The target is a death-on-curing family toxin from a type II toxin-antitoxin system of Enterococcaceae.

Target sequence: MIYLTEQQIVAINTMLIRRYSPKEPIELFNQNSLIMAVEQPKQAVFGKEIYPTIYDKAAILLINIVKKHPFANANKRTGFMSAHVFLKVNGYELNADQESSEQLTVKVATFIGDFEVLKSEVAHFFKKYAYLKE

Starting nanobody, numbered sequentially along the chain: QVQLQESGGGLVQPGGSLRLSCAASGTSVRDGFLGWYRQAPGKERELVASILFDLMISYAESVEGRFTISRDNVKNTLYLQMNSLKPEDTAMYYCRDEFDFSWGQGTQVTVSS

Predicted complex (target, then binder):
Amino acid sequence: MIYLTEQQIVAINTMLIRRYSPKEPIELFNQNSLIMAVEQPKQAVFGKEIYPTIYDKAAILLINIVKKHPFANANKRTGFMSAHVFLKVNGYELNADQESSEQLTVKVATFIGDFEVLKSEVAHFFKKYAYLKE
Amino acid sequence: QVQLQESGGGLVQPGGSLRLSCAASGTSVRDGFLGWYRQAPGKERELVASILFDLMISYAESVEGRFTISRDNVKNTLYLQMNSLKPEDTAMYYCRDEFDFSWGQGTQVTVSS
């Protein structure tokens, strides 16, 4: 399993701001939130991973970035694209479109309720739209 | 709005070479997340190569060592250099912007004797 680093996620945020909102500040707002987003996919208790599938790992990565706002700007886009890059480096192609991706990130950002319900829904999205290349 | 236009496809014999181009507008190739995909008749579209600005390049196992993805930042153009072409490389080739999932229209590559 290949995990993204803090530096890689910062680079993704930087490029998304340059592309979509180039006048907005590029700034890491909360480094602890970023550290948590990078580390939670790896969490294990008694040798059992808390997020065992790649879809669970992609989901928790997206949710932490979107909900915990490590960056000043572009947290929704950064959360989704970090999950997309994470899937790609692990051999999964994401066959999604811009509309469904935006709907997902807005749903995550506005969700109020049980975390496990949210995580299961996001993991289901990735399971539906991602497939293992060859 | 992102627009991608592929060119450089054609008919080539096995062992030959082609260079595909993807001219981009509305996005920067230098700061881009871009991929080359291909689709043979009756098959699903598959990734061939991708580039994540200056952070990462990846290739499908079937093309590694034969194909090279590259960029010209001045022309804002993505390239796929295809060497040692085989009949199984016959497909419609597309470039894709991985940030917004937009596609080009494709260019046909046909490898046959």

All structures and binding changes described here are computed predictions, not measurements.

## Variant 1: positions 31 and 55

Asp31Asn in CDR1 and Leu55Met in CDR2 give a variant predicted to associate less readily than the starting design, which remains the reference, the best design so far. Asn31 still rests on target Met15 but lacks the charge for aspartate's salt bridge to target Arg18. Met55 meets target Gln8 just as leucine does, so the lost charge is the likelier cause.

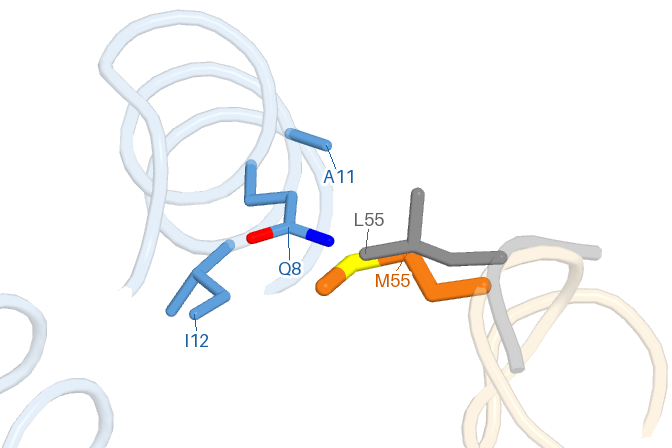
Leu55Met near target Gln8, Ala11 and Ile12, with the old side chain gray, the new one orange and target residues blue. Only one of the repeated predictions is pictured each time, with dashes for its possible hydrogen bonds; a bond that most other predictions lack is treated as absent in the text.

## Variant 2: positions 52, 98 and 101

Leu52Phe in CDR2, with Glu98Gln and Phe101Arg in CDR3, would make predicted binding much weaker. No reliable complex emerges, so only the reference offers clues. There, Leu52 touches target Val85, Glu98 pairs with target Lys88, and Phe101 lies against target Phe80, Met81 and His84. Added bulk, a neutralized acid or a charge on a largely nonpolar patch could each be responsible.

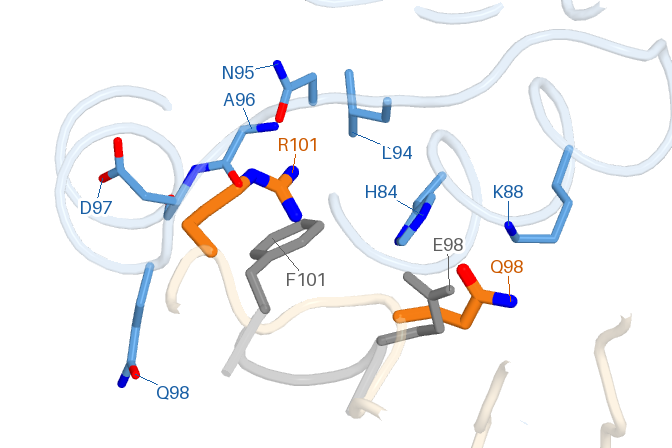
Phe101Arg and Glu98Gln, superimposed near target His84, Lys88 and Ala96.

## Variant 3: positions 32, 53 and 55

Gly32Ser in CDR1, with Phe53Leu and Leu55Asp in CDR2, is predicted to make the nanobody a better binder. Ser32 supplies a hydroxyl that hydrogen-bonds to target Arg19, although binder Thr27 loses its own bond there. Leu53 keeps target Ala11 but gives up Ile12 and Met15, and Asp55 only grazes target Gln8 as binder Met56 settles against it. The new hydrogen bond may help, but no change is isolated. All three enter the reference.

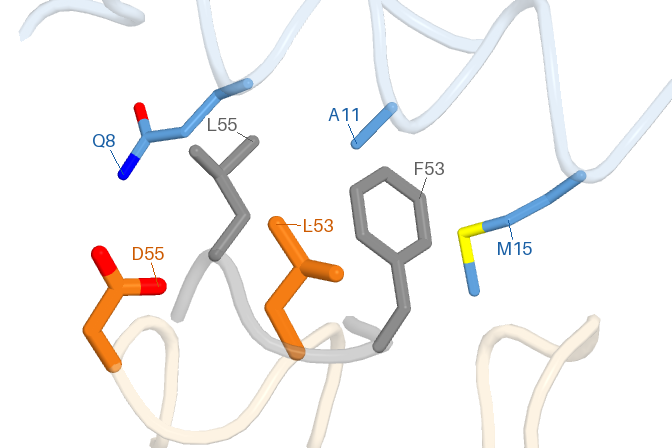
Phe53Leu and Leu55Asp, superimposed near target Gln8, Ala11 and Met15.

## Variant 4: positions 31, 98 and 99

The Asp31Gln, Glu98His and Phe99Trp variant performs far worse than the reference in the prediction, and its placement is uncertain. It removes the acids that pair with target Arg18 and Lys88. It also enlarges CDR3's Phe99, which nestles among target Met15, Leu16, Arg19 and Met81, where tryptophan may not fit.

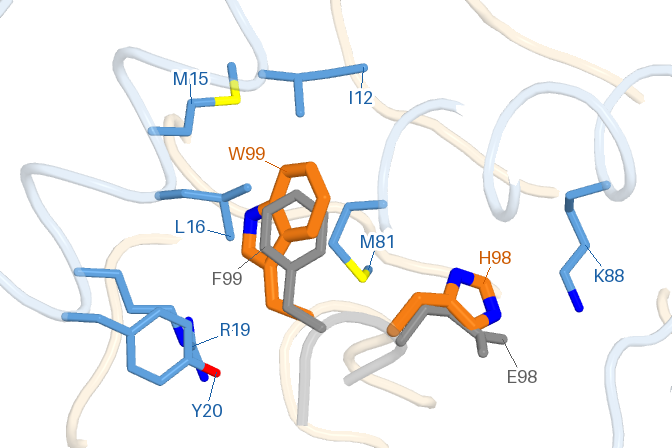
Phe99Trp and Glu98His near target Met15, Leu16, Arg19, Met81 and Lys88.

## Variant 5: positions 33 and 97

When introduced together, Phe33His in CDR1 and Asp97Tyr in CDR3 severely impair predicted binding, leaving no trustworthy arrangement. In the reference, Phe33 lies on target His84, Val85 and Lys88, and Asp97 forms a salt bridge with target Arg19. Histidine offers less hydrophobic surface and tyrosine has no negative charge, so either could matter.

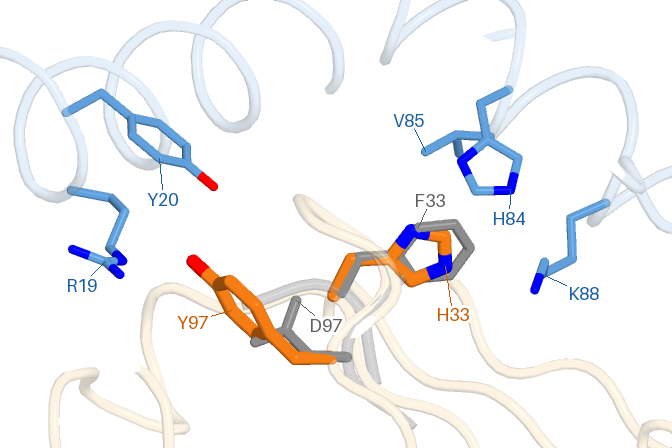
Phe33His and Asp97Tyr near target Arg19, His84, Val85 and Lys88.

## Variant 6: positions 52 and 98

With Leu52Trp and Glu98Arg, the nanobody is expected to associate far less readily than the reference, and it finds no dependable position. Leu52 sits among target Ile12, Met15 and Val85, which tryptophan may crowd. Arginine at 98 would meet target Lys88 with a like charge, plausibly turning attraction into repulsion.

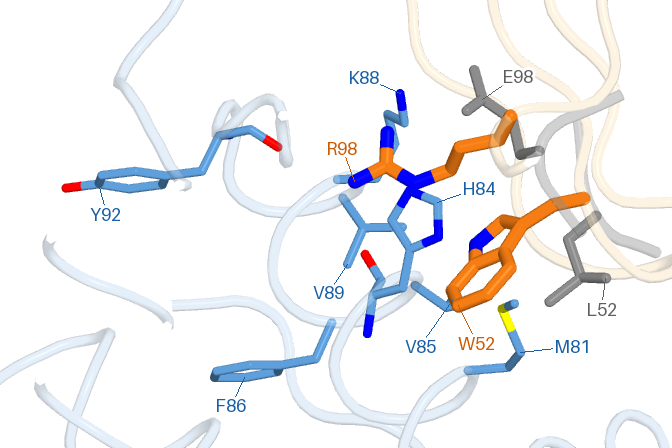
Leu52Trp and Glu98Arg, superimposed near target His84, Val85 and Lys88.

## Variant 7: positions 99 and 101

Phe99Leu and Phe101Leu would, on this prediction, make binding much weaker. Leu99 keeps target Arg19 and Met81 but no longer reaches Met15 or Leu16. Leu101 makes no lasting contact, whereas phenylalanine covers target Met81, His84, Ala96 and Asp97. Hydrophobicity alone seems insufficient: at least one of these CDR3 sites appears to need a broad ring.

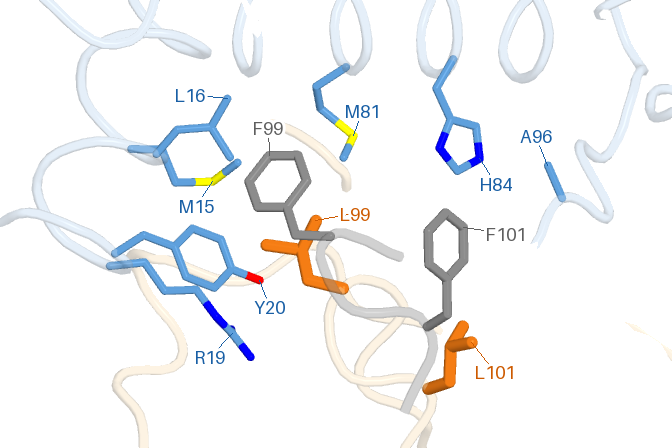
Phe99Leu and Phe101Leu near target Met15, Leu16, Met81, His84 and Ala96.

## Variant 8: positions 27 and 101

Thr27Ile in CDR1 and Phe101Tyr are predicted to leave the nanobody a poorer binder than the reference. Ile27 leans on target Arg19 as threonine does, but has no hydroxyl to offer it. Tyr101 trades phenylalanine's broad footing for contact with target Gln98, without an evident hydrogen bond in return. Their separate effects are unknown.

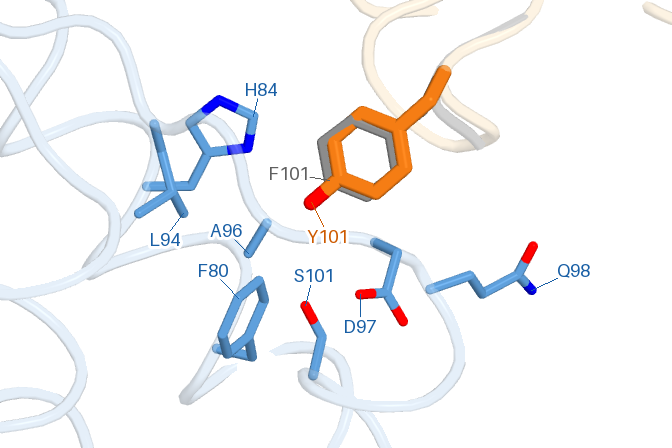
Phe101Tyr near target His84, Ala96, Asp97, Gln98 and Ser101.

## Variant 9: positions 55 and 98

The Asp55Arg and Glu98Tyr variant performs far worse than the reference in the modelling, with no credible docking. Asp55 only brushes target Gln8, while Glu98 holds a salt bridge to target Lys88. Losing that acid is the stronger suspect, since glutamine, histidine and arginine at 98 accompany similar collapses, though always alongside other changes.

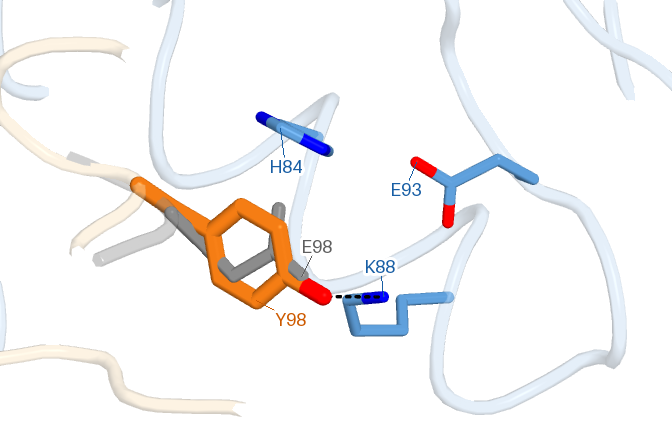
Glu98Tyr near target His84, Lys88 and Glu93.

## Variant 10: positions 58 and 101

Once introduced, Ser58Val in CDR2 and Phe101Tyr improve predicted binding. Ser58 has no stable partner, but valine adds nonpolar contact with target Lys88 and Val89. Tyr101 lies against target Asp97 and Gln98 and this time hydrogen-bonds to target Ser101. Binder Phe33 gains target Ile12 and Met15, while Asp31 loses its salt bridge.

Tyr101 also appears in the poorer variant 8, which suggests that Val58, the retained Thr27 or both make the difference. Both changes join the reference.

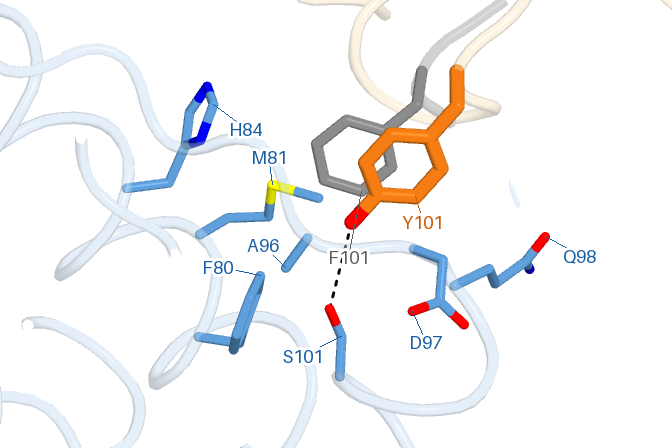
Phe101Tyr near target Asp97, Gln98 and Ser101.

## Variant 11: positions 53 and 58

Leu53Phe and Val58Ser, which restore starting residues, yield a variant predicted to associate far less readily than the reference. Phe53 covers much the same helical surface as leucine, missing only target Ile12. Ser58 abandons target Lys88 and Val89, and binder Phe33 slips off target Ile12 and Met15. This supports a role for Val58, although the ring at 53 may share the blame.

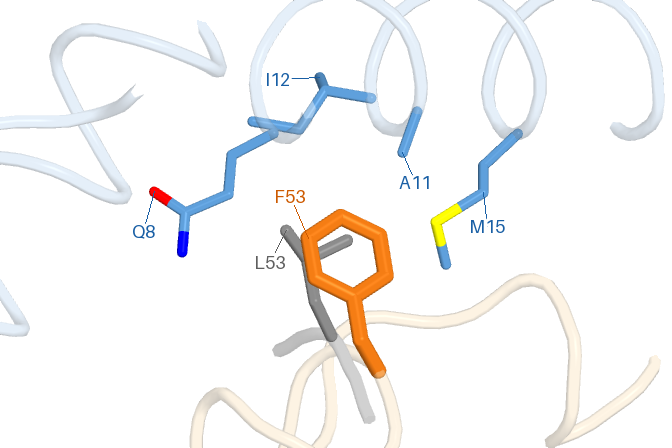
Leu53Phe near target Gln8, Ala11, Ile12 and Met15.

## Variant 12: positions 33 and 100

Phe33Thr and, in CDR3, Asp100Trp would make computed binding much weaker, with no well-defined complex. Phe33 bridges helical stretches of the target, from Ile12 and Met15 to Met81, His84 and Val85, a span probably too wide for threonine. Tryptophan cannot reproduce Asp100's salt bridge to target Arg19 and would likely lose its hydrogen bond to Tyr20.

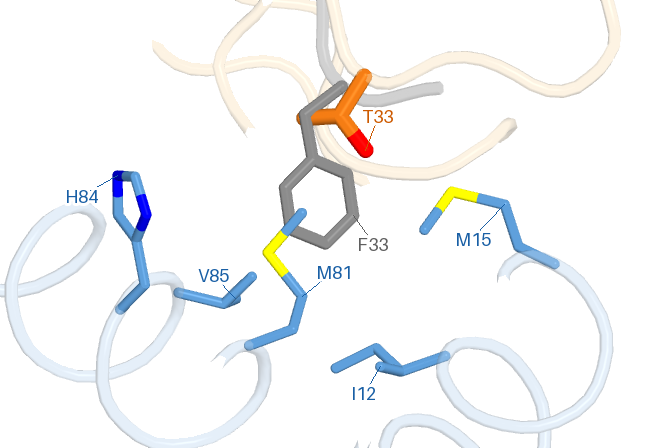
Phe33Thr near target Ile12, Met15, Met81, His84 and Val85.

## Variant 13: positions 33, 55 and 101

Phe33Tyr, Asp55Gly and Tyr101Ile are predicted to leave a far poorer binder, whose orientation is unresolved. Tyrosine adds a hydroxyl to a ring in mostly nonpolar surroundings. Glycine removes the side chain of Asp55, which in this reference hydrogen-bonds to target Gln8, and may loosen CDR2. Isoleucine lacks both Tyr101's ring and its hydroxyl for target Ser101.

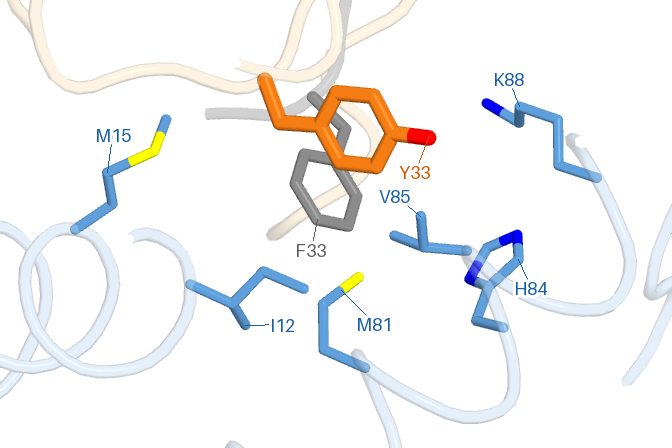
Phe33Tyr near target Ile12, Met15, His84, Val85 and Lys88.

## Variant 14: positions 32, 50 and 99

The Ser32Asp, Ser50Tyr and Phe99Gly variant performs far worse than the reference by prediction. Asp32 turns a hydrogen bond with target Arg19 into a salt bridge, and Tyr50 in CDR2 keeps serine's bond to target Lys88 while adding Glu93. Gly99, however, vacates the site lined by target Met15, Leu16, Arg19, Tyr20 and Met81. The polar gains apparently cannot offset the missing ring.

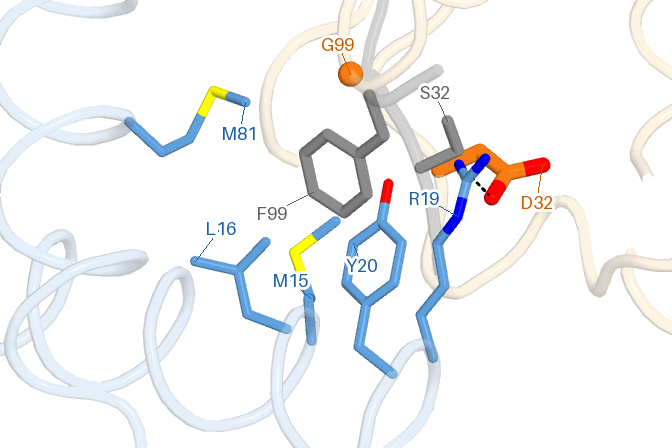
Phe99Gly and Ser32Asp near target Met15, Leu16, Arg19, Tyr20 and Met81.

## Variant 15: positions 33, 55 and 101

Introduced together, Phe33Tyr, Asp55Thr and Tyr101Phe have little effect on predicted binding, and the reference stands. Tyr33 leaves target Ile12, Met15 and Met81 but holds His84 and Val85 and gains Lys88. Thr55 loses touch with target Gln8. Phe101 exchanges the hydrogen bond for wider contact, including target Phe80, Met81 and His84. Since Tyr33 is tolerated here, Gly55 or Ile101 more likely explains variant 13.

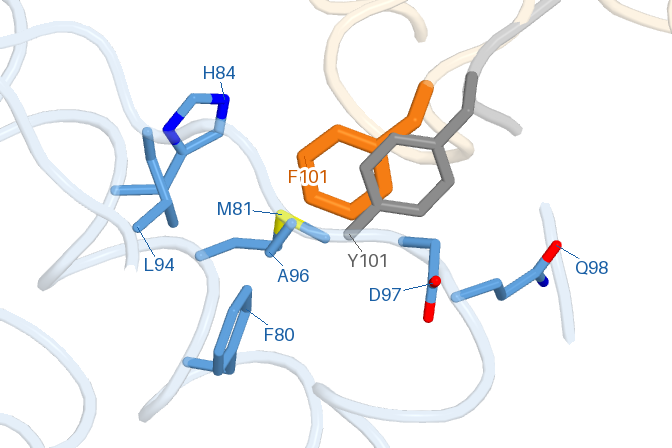
Tyr101Phe near target Phe80, Met81, His84, Ala96 and Gln98.

## Variant 16: positions 53 and 101

With Leu53His and Tyr101Leu, the nanobody is predicted to associate far less readily than the reference. Leu53 lies along target Gln8, Ala11, Ile12 and Met15, whereas the more polar histidine only skims Ala11. Leu101 hardly reaches target Ala96, Asp97 and Gln98 and cannot bond to Ser101. Both sites lose contact, and leucine again seems a poor substitute for a ring.

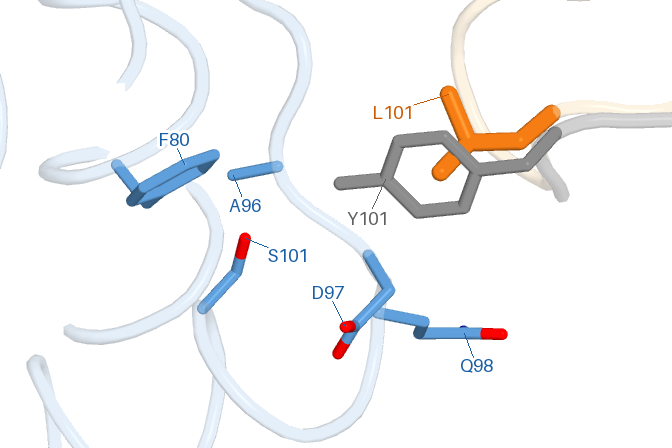
Tyr101Leu near target Ala96, Asp97, Gln98 and Ser101.

## Variant 17: positions 54 and 98

Asp54Pro in CDR2 and Glu98Asp would make predicted binding stronger. The shorter Asp98 keeps the salt bridge to target Lys88 and the hydrogen bond to His84, now rests against His84, and escapes the nearby like charge of target Glu93. Neither residue at 54 engages the target. Proline might stiffen the loop, but the contacts cannot establish its contribution. Both changes are carried forward.

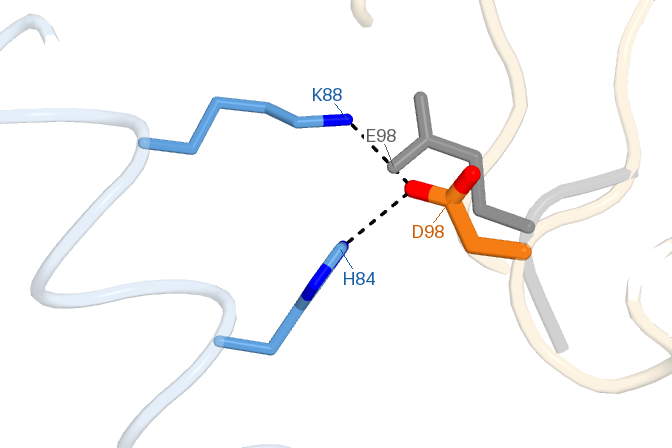
Glu98Asp near target His84 and Lys88.

## What this target wants

Variant 17 is the best design overall, predicted to bind far better than the start through a confidently modelled interface. It carries Gly32Ser, Phe53Leu, Asp54Pro, Leu55Asp, Ser58Val, Glu98Asp and Phe101Tyr.

Final sequence: QVQLQESGGGLVQPGGSLRLSCAASGTSVRDSFLGWYRQAPGKERELVASILLPDMIVYAESVEGRFTISRDNVKNTLYLQMNSLKPEDTAMYYCRDDFDYSWGQGTQVTVSS

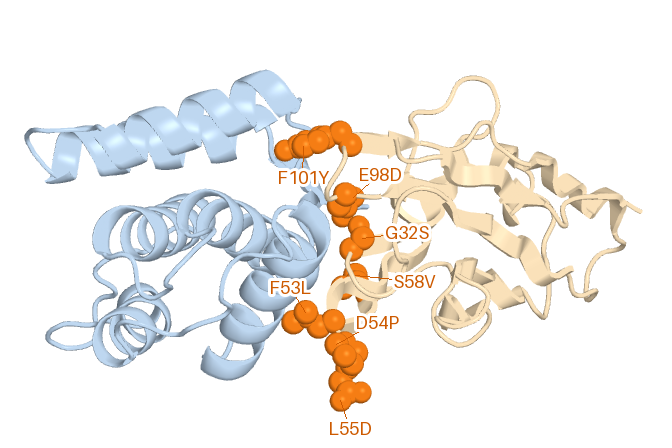
The final complex, with the target pale blue, the binder pale orange and side chains that differ from the start as orange spheres.

The predictions favor aromatic rings at three binder positions. Phe33 spans the target's helices, with tyrosine tolerated in one combination. Phe99 fills the site around target Leu16 and Met81, and tyrosine or phenylalanine at 101 lies beside target Asp97 and Gln98. In CDR2, the moderately sized Leu52, Leu53, Met56 and Val58 together cover target Gln8, Ile12, Val85 and Val89.

Around this core, the predictions favor acids and hydroxyls facing the target's basic residues. Binder Asp97, Asp100, Thr27 and Ser32 engage target Arg19. Binder Tyr37, Ser50 and an acid at 98 engage target Lys88, with aspartate staying clear of target Glu93.

Because every variant combines changes, the warnings are inferences. The predictions argue against removing the acids at 97, 98 or 100, enlarging Leu52 and placing polar residues at 53 or 58. Most consistently, they disfavor losing the negative charge at 98 or giving up the rings at 33, 99 and 101 for smaller or nonaromatic side chains.